# Fitting a nanobody to a nucleotidyltransferase

A surface that mixes acidic, basic and oily side chains is awkward to bind. Covering its hydrophobic patches also strips water from the polar groups beside them, and those groups then need new partners. That is the problem at this largely helical site on a nucleotidyltransferase from Aquificae.

Target sequence: MRRRLEEFEKAFYRLMEAVNEAQSELEIDGVIQRFEFTFELAWKALQEHLREEGIICNSPRRCLKEAYKVGLIEDEKVWLKILEDRNLSVHTYDFSTSRAIFDRIKTLYLDAFEKLLQRLKEY

Starting binder, a nanobody of 116 residues: EVQLQASGGGLVQAGGSLRLSCAASRSIDDFDLMGWYRQAPGKQRELVASITLSGTTDYPDSVKGRFAISRDNAENTVYLQMNSLKPEDTAVYYCNTMDDMARQFWGQGTQVTVSS

Predicted starting complex, target first:
Amino acid sequence: MRRRLEEFEKAFYRLMEAVNEAQSELEIDGVIQRFEFTFELAWKALQEHLREEGIICNSPRRCLKEAYKVGLIEDEKVWLKILEDRNLSVHTYDFSTSRAIFDRIKTLYLDAFEKLLQRLKEY
Amino acid sequence: EVQLQASGGGLVQAGGSLRLSCAASRSIDDFDLMGWYRQAPGKQRELVASITLSGTTDYPDSVKGRFAISRDNAENTVYLQMNSLKPEDTAVYYCNTMDDMARQFWGQGTQVTVSS
Repeated sequence: MRRRLEEFEKAFYRLMEAVNEAQSELEIDGVIQRFEFTFELAWKALQEHLREEGIICNSPRRCLKEAYKVGLIEDEKVWLKILEDRNLSVHTYDFSTSRAIFDRIKTLYLDAFEKLLQRLKEY
Repeated sequence: EVQLQASGGGLVQAGGSLRLSCAASRSIDDFDLMGWYRQAPGKQRELVASITLSGTTDYPDSVKGRFAISRDNAENTVYLQMNSLKPEDTAVYYCNTMDDMARQFWGQGTQVTVSS
């Protein structure tokens, strides 16, 4: 059963669509909400895959560490920054923080999500 | 689960300084984001300082340059150094932590009163 992978894929494409269309502050806030959801599904898809390989991880940070060790993600630093930005988005208190997170989603995180998605689909 | 104990509040003259402490019941290495919030009567709770696990700090313009957040992992404690205090800084101050699953934990507040 690859249910988490299907959910991650659907969330990723919805995130990509929102990034490509967003211009206003409200639309950028919507991108950040989709980013939070996409990250949640990504680390749960990682967790599901790693469990099938006999590797137990029970938190995003631990699952990202294990994923890097086995080559499922290539750039651990980018993924740790994704985790930091997910946590910062919960503290949404001004637009300049939201804009900075949006810019990193667009320039770094979509690529990282897509690479992980393609890697998990190979199995 | 974590218990957070905030202390160090009190009455201080304008222009003075206070140092707040937030002692955690377990290792603060377990938390990805730690912060201080404040709430004045009739106002919404607002963030005044945050620090990430990597040590990156952030402050709103209203306190930037006057407040400094720091952490001491050996003592499982987060500090807020408040300098050049103003009457507008009068509020109940709360510490907060967030883990990597975005779960938030709050301490009880400590009263800070700045007299003119």

Every structure and binding outcome here is computed, and none is measured. Residues are numbered sequentially along each chain, not by an antibody scheme. Each design is compared with the reference, the best sequence so far, and its replacements carry forward only if it becomes the new reference.

Design 1. The binder changes Leu33 to Val in its CDR1 loop and Asp100 to Lys in CDR3. Leu33 rests against target Asn87, Leu88 and His91, while Asp100 hydrogen-bonds to target Ser59 and the backbone of Arg61. The complex is predicted to be far looser than with the reference, and no reliable pose emerges. Lysine's side chain cannot accept hydrogen bonds as aspartate does, though the shorter valine may also cost packing.

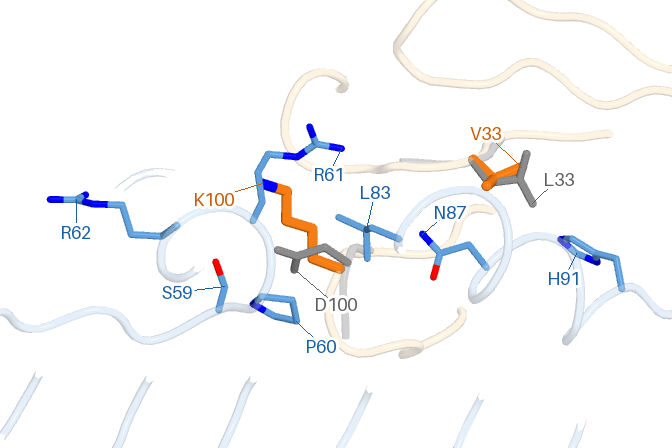
Asp100 to Lys and Leu33 to Val are laid onto the reference pose, with old side chains gray, new ones orange and target residues, including Ser59, Arg61 and Asn87, blue. In every panel, a dashed line is a polar contact in that particular model; the text counts only contacts that most of the models share.

Design 2. CDR3 takes Met98 to Leu and Gln104 to His. Met98 lies against target Asn87, Val90 and His91, and Gln104 grazes the last two. With the reference as the baseline, the pair lowers predicted affinity. The binder's placement is uncertain, but a branched leucine may follow this surface less easily than a flexible methionine.

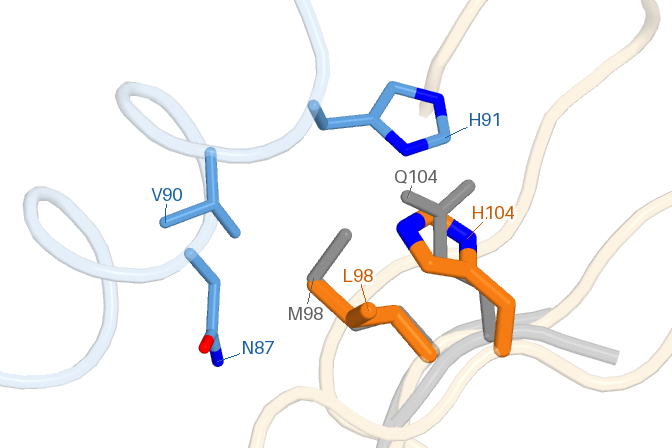
Met98 to Leu and Gln104 to His appear beside target Asn87, Val90 and His91.

Design 3. The replacements are Leu33 to Asn, at the contact around target Leu88, and Asp100 to Gln, at the hydrogen bonds to target Ser59 and Arg61. Bearing both, the binder is expected to bind far less strongly. The model offers no dependable contacts. Losing a hydrophobic side chain, a negative charge near arginine, or both could be responsible.

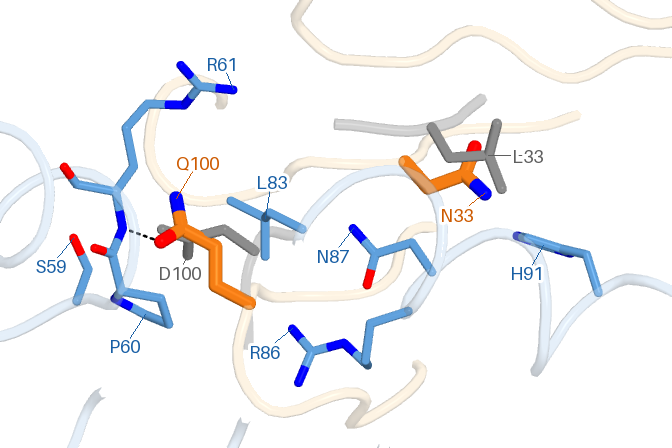
Asp100 to Gln and Leu33 to Asn are shown with target Ser59, Arg61, Asn87 and His91.

Design 4. Asp32 to Gln comes with Met98 to Tyr. Asp32 forms a salt bridge with target Arg61 and a hydrogen bond to target Asn87, which Met98 also touches. The modelled complex is likely much looser than the reference complex, and its geometry is unsettled. Glutamine cannot keep the salt bridge and tyrosine may crowd the helix, but their effects cannot be separated.

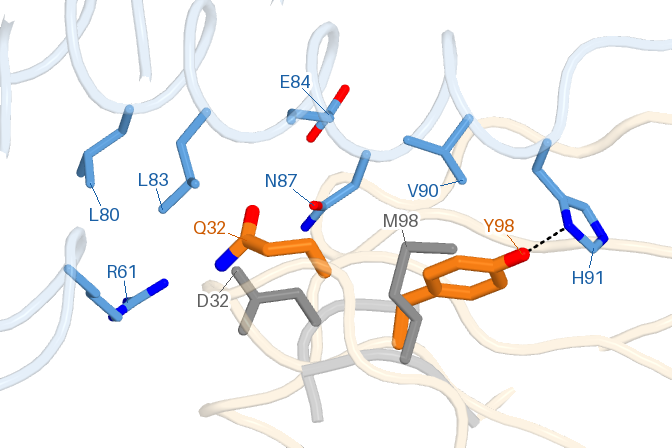
Asp32 to Gln and Met98 to Tyr are drawn near target Arg61, Asn87, Val90 and His91.

Design 5. CDR1 takes Asp32 to Leu and Leu33 to Ile. The old aspartate bonds to target Arg61 and Asn87, and the old leucine meets target Asn87, Leu88 and His91. Relative to the reference, the pair raises predicted affinity, and this becomes the new reference. Leu32 now settles against target Leu83 and Asn87, and Ile33 against Asn87 and Leu88. Binder Tyr37 loses its hydrogen bond to target His91, but the binder's backbone gains bonds from Asp29 to target Arg61 and from Leu53 and Ser54 to target Glu84. Hydrophobic packing and reseated loops may together outweigh the lost salt bridge.

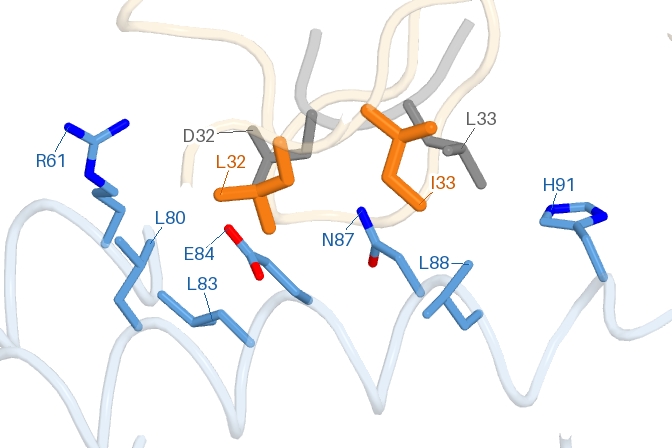
Asp32 to Leu and Leu33 to Ile appear with target Arg61, Leu83, Asn87 and Leu88.

Design 6. The only replacement is Leu53 to Trp in CDR2, where the backbone hydrogen-bonds to target Glu84. With tryptophan, the binder is predicted to bind much less strongly. No trustworthy pose results, but the large ring plausibly keeps the loop from sitting close enough for that bond.

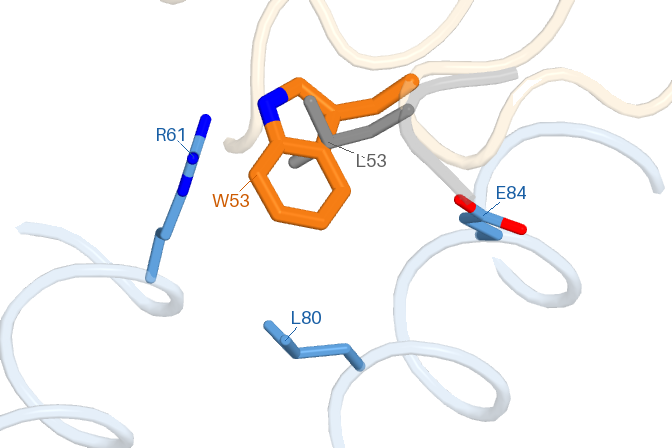
Leu53 to Trp is shown among target Arg61, Leu80 and Glu84.

Design 7. Ile33 to Lys is paired with Asp99 to Leu. Ile33 touches target Asn87 and Leu88, and the backbone of Asp99 hydrogen-bonds to that same asparagine. The complex is expected to be far looser than with the reference. Its arrangement is unclear, though a charge pressed against target Leu88 could be costly, as could a change in the shape of CDR3.

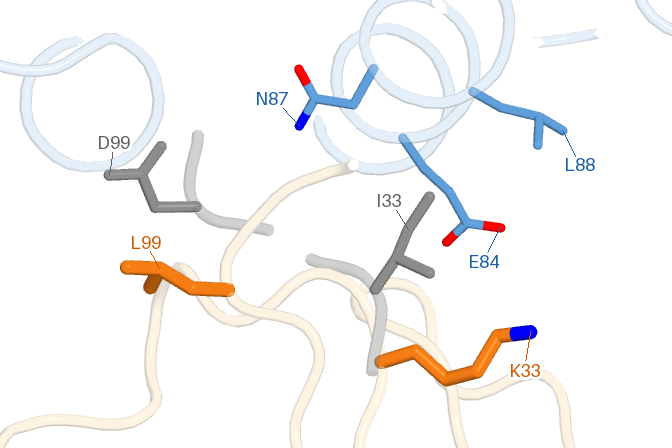
Ile33 to Lys and Asp99 to Leu are drawn with target Glu84, Asn87 and Leu88.

Design 8. This design combines Leu53 to Thr with Asp100 to Met. Leu53 bonds through its backbone to target Glu84, while Asp100 engages target Ser59, Pro60 and Arg61. Against the reference, the pair sharply lowers computed affinity and leaves no convincing pose. Methionine is a poor substitute for a hydrogen-bonding carboxylate, and threonine may also disturb CDR2.

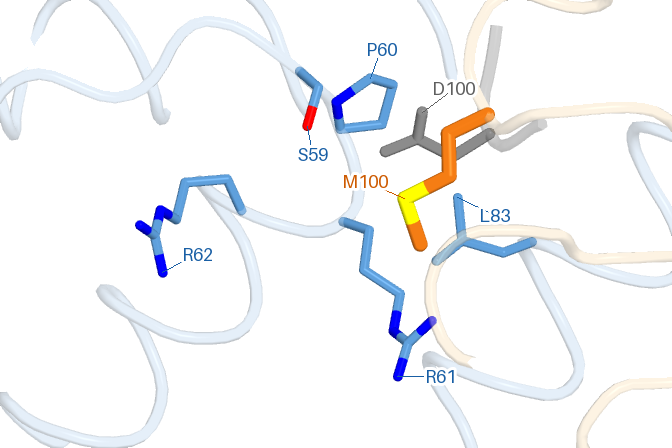
Asp100 to Met is laid onto the reference pose beside target Ser59, Pro60 and Arg61.

Design 9. Asp29 to Asn and Leu53 to Pro alter residues whose backbones bond to target Arg61 and Glu84, respectively. Carrying both, the binder is predicted to hold the target far less strongly. It cannot be placed with confidence. Proline is a reasonable suspect, since it lacks a backbone amide hydrogen and restricts loop shape, but it is not tested alone.

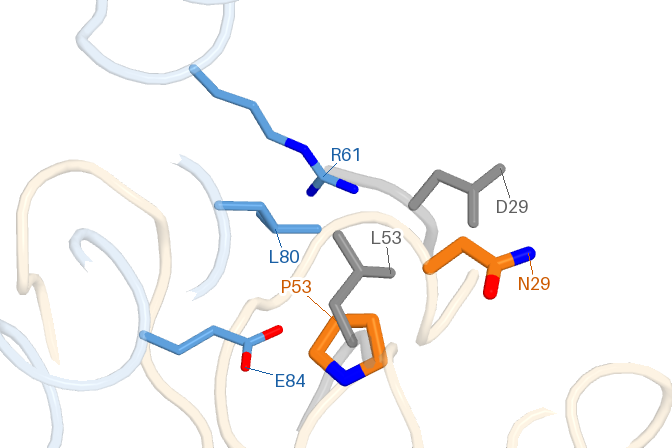
Leu53 to Pro and Asp29 to Asn appear near target Arg61, Leu80 and Glu84.

Design 10. Leu32 to Phe and Gln104 to Tyr introduce aromatic rings. Leu32 lies against target Leu83 and Asn87, and Gln104 against target His91. The predicted complex is looser than with the reference. Phe32 additionally reaches target Arg61 and Glu84, and Tyr104 hydrogen-bonds to His91, but binder Leu53 loses its backbone bond to Glu84. The extra bulk may make contacts at the expense of CDR2's fit.

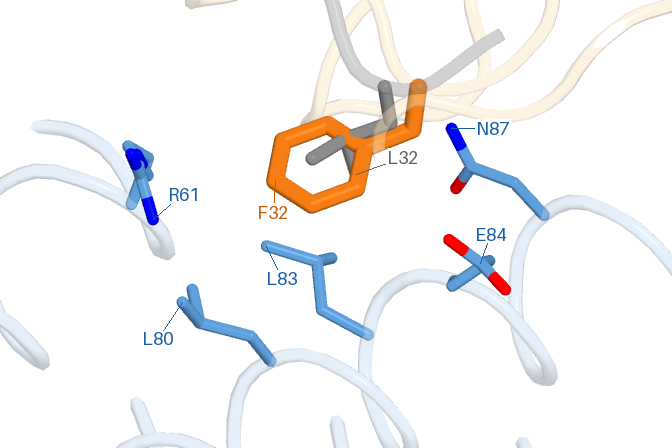
Leu32 to Phe is shown with target Arg61, Leu83, Glu84 and Asn87.

Design 11. Leu53 to Lys is made alone, at the backbone contact with target Glu84. With the reference as the baseline, it lowers predicted affinity. The lysine lies against target Arg61, bringing positive charges together. Repulsion may contribute, although the tryptophan result suggests that shape matters here too.

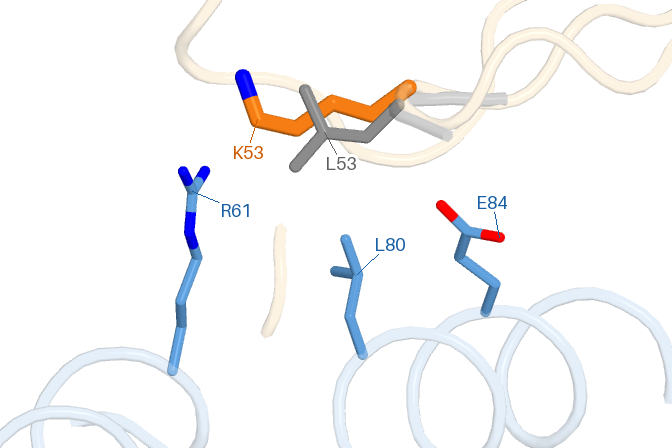
Leu53 to Lys is drawn beside target Arg61, Leu80 and Glu84.

Design 12. CDR1 takes Asp30 to Ser and Leu32 to Phe. Asp30 only brushes target Arg61, while Leu32 meets target Leu83 and Asn87. With these replacements, the binder is expected to bind much less strongly, and no clear pose emerges. Phe32 fares less badly in design 10, so Asp30 may matter more than its light contact suggests, though the accompanying replacements differ.

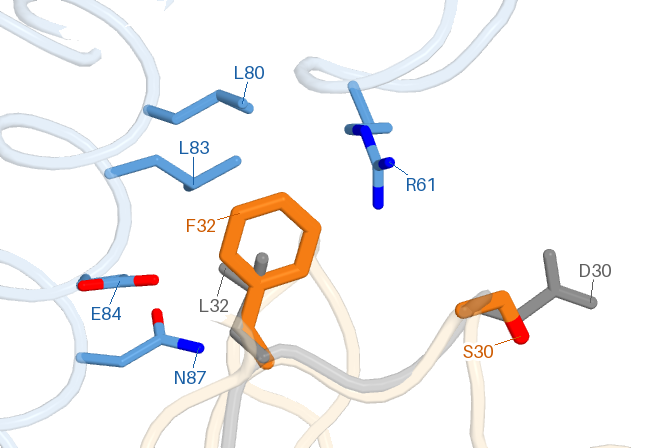
Leu32 to Phe and Asp30 to Ser appear with target Arg61, Leu83 and Asn87.

Design 13. Asp30 to Gly joins Leu53 to Lys, changing residues that graze target Arg61 and bond to target Glu84, respectively. The complex is predicted to be far looser than with the reference, and its contacts are uncertain. The drop exceeds that of Lys53 alone, which implicates the glycine. It may remove a useful negative charge near Arg61 or make CDR1 too flexible.

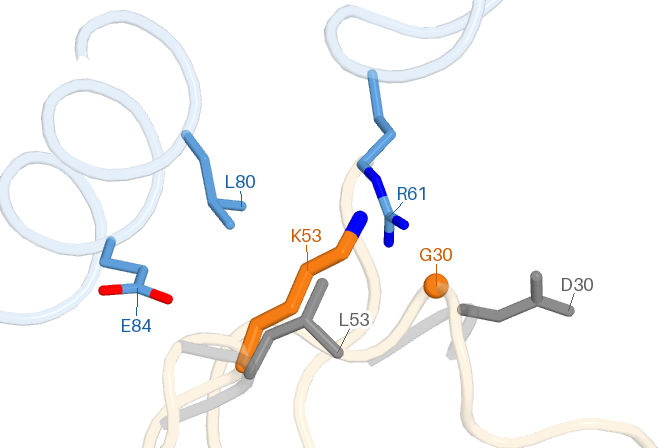
Leu53 to Lys and Asp30 to Gly are laid onto the reference pose near target Arg61, Leu80 and Glu84.

Design 14. Thr56 to Ile in CDR2 accompanies Ala102 to Asp in CDR3. Thr56 just reaches target Lys81, and Ala102 skims target Arg86, Asn87 and His91. Compared with the reference, the pair lowers computed affinity. Ile56 has no lasting contact, yet Asp102 gains a salt bridge to Arg86 and a hydrogen bond to Asn87, and binder Met101 meets target Ser59. These apparently favorable contacts do not explain the loss.

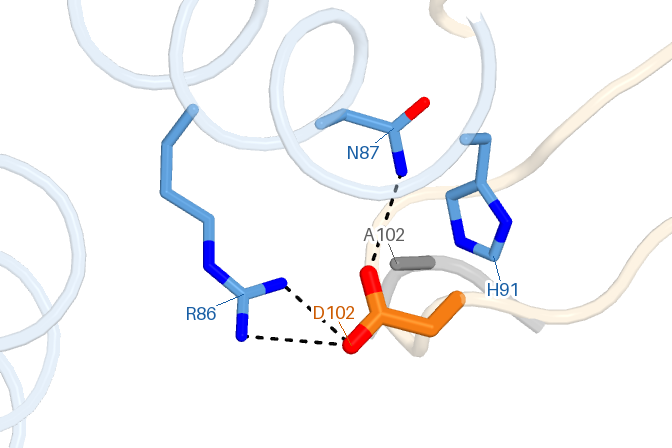
Ala102 to Asp is shown beside target Arg86, Asn87 and His91.

Design 15. The replacements are Asp29 to Arg and Thr52 to His. The backbone of Asp29 bonds to target Arg61, and Thr52 sits against target Glu84. Bearing both, the binder is predicted to bind far less strongly. Without a reliable pose, repulsion from Arg61 and crowding at Glu84 both remain possible causes.

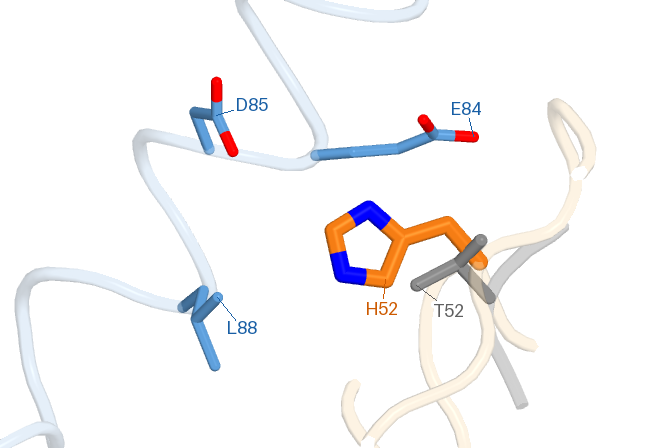
Thr52 to His is drawn with target Glu84, Asp85 and Leu88.

Design 16. Ala102 to Lys is the sole change, at a residue in light contact with target Arg86, Asn87 and His91. The modelled complex is likely tighter than with the reference, and this design takes over that role. Lys102 lies along Arg86 despite their like charges, so packing by its long carbon chain may outweigh the repulsion. Binder Met101 also meets target Ser59, but it does so in design 14 too, which makes that a weak explanation.

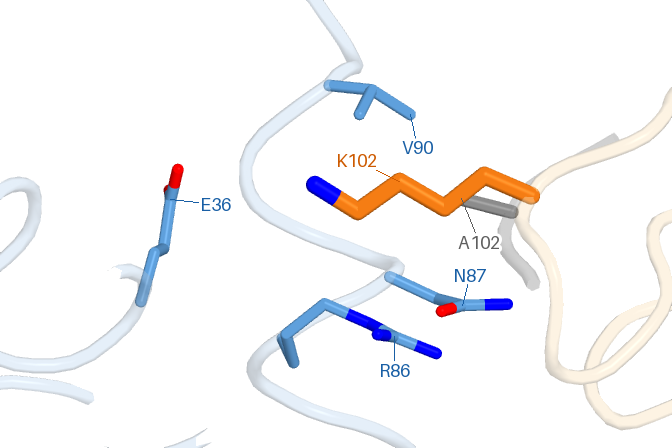
Ala102 to Lys appears among target Glu36, Arg86, Asn87 and Val90.

Design 17. Ile33 to Phe comes with Leu53 to Tyr. Ile33 touches target Asn87 and Leu88, while Leu53 in this reference rests on target Arg61 and bonds to Glu84. Relative to the reference, the pair lowers predicted affinity. Phe33 trades Asn87 for target His91, and Tyr53 hydrogen-bonds to Arg61 and reaches target Leu80. The rings find partners, but may fit less well than the smaller aliphatic side chains.

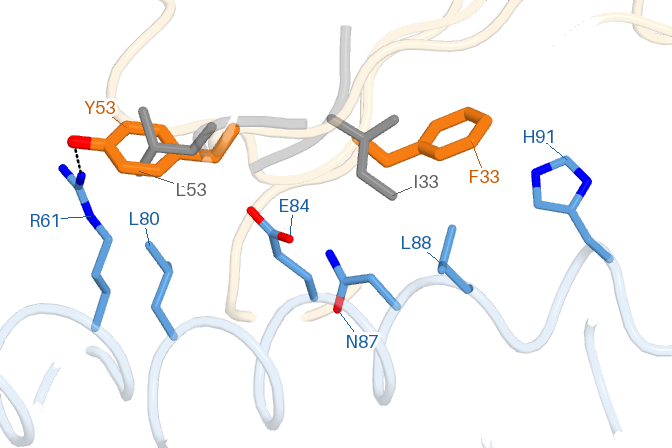
Leu53 to Tyr and Ile33 to Phe are shown with target Arg61, Leu80, Leu88 and His91.

Design 18. Ile33 to Leu and Met98 to Leu alter residues that both touch target Asn87, with Ile33 also meeting target Leu88. With both leucines, the binder is expected to bind less strongly. Leu33 keeps Leu88 but loses Asn87, while Leu98 contacts Asn87 and target Val90. Both positions stay hydrophobic, so shape probably accounts for the difference.

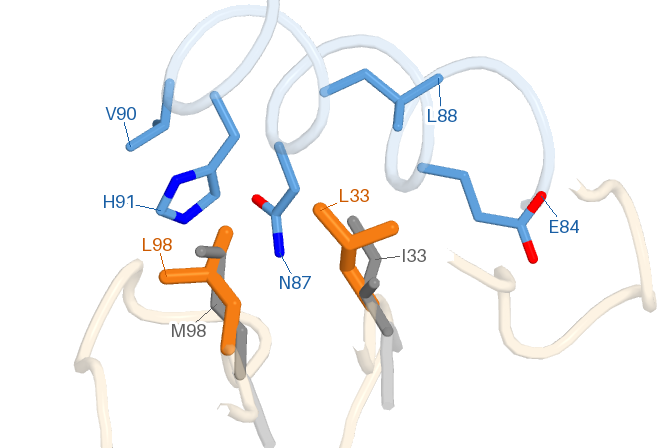
Ile33 to Leu and Met98 to Leu are drawn near target Asn87, Leu88 and Val90.

Design 19. Asp29 to Leu in CDR1 is paired with Asp58 to Asn in CDR2. Asp29 bonds through its backbone to target Arg61, and Asp58 has no consistent target contact. The complex is predicted to be tighter than with the reference, so both replacements are kept. Leu29 retains the backbone bond, Asn58 lightly touches target Leu88 and Thr97, and binder Asp61 comes near the like-charged target Asp94. These contacts do not clearly explain the gain, though shedding charges with no salt bridge may lower the cost of displacing water.

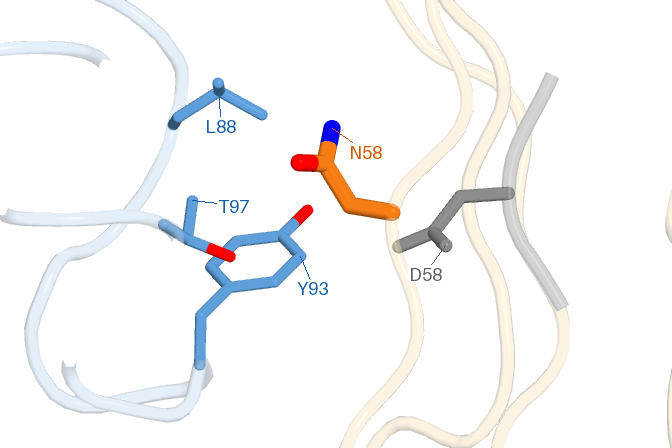
Asp58 to Asn appears beside target Leu88, Tyr93 and Thr97.

Design 19 is the best overall, with a confidently modelled interface and much stronger predicted binding than the start. It carries Asp29 to Leu, Asp32 to Leu, Leu33 to Ile, Asp58 to Asn and Ala102 to Lys.

Final sequence: EVQLQASGGGLVQAGGSLRLSCAASRSILDFLIMGWYRQAPGKQRELVASITLSGTTNYPDSVKGRFAISRDNAENTVYLQMNSLKPEDTAVYYCNTMDDMKRQFWGQGTQVTVSS

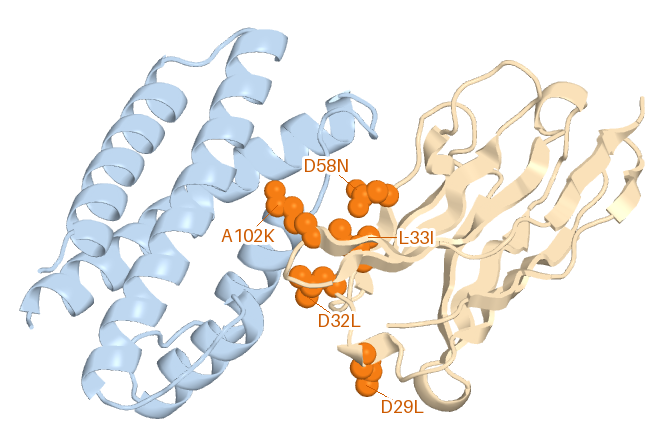
The whole final complex shows the target in pale blue and the binder in pale orange, with side chains that differ from the start as orange spheres.

For this target, the predictions favor medium-sized aliphatic side chains at binder positions 32 and 33, where leucine and isoleucine together cover target Leu83, Asn87 and Leu88. Polar contacts surround that patch. Binder Thr52, Ser54 and the Leu53 backbone hydrogen-bond to target Glu84, binder Thr56 to target Lys81, and the binder backbone at 29 and 99 to target Arg61 and Asn87, respectively. In CDR3, the favored binder keeps a flexible Met98 against target Asn87 and a hydrogen-bonding Asp100 at target Ser59 and Arg61, and adds a long Lys102 along target Arg86. Only that lysine is shown to help by itself, while Leu29 and Asn58 are favored as a pair.

The predictions argue most directly against tryptophan or lysine at binder position 53. On the less certain evidence of paired replacements, they also disfavor aromatic rings at 32 and 33, polar side chains at 33, and giving up Asp30, Met98 or Asp100. A new salt bridge or hydrogen bond does not ensure better predicted binding here, and a side chain that fits without disturbing its neighbors appears to be the safer choice.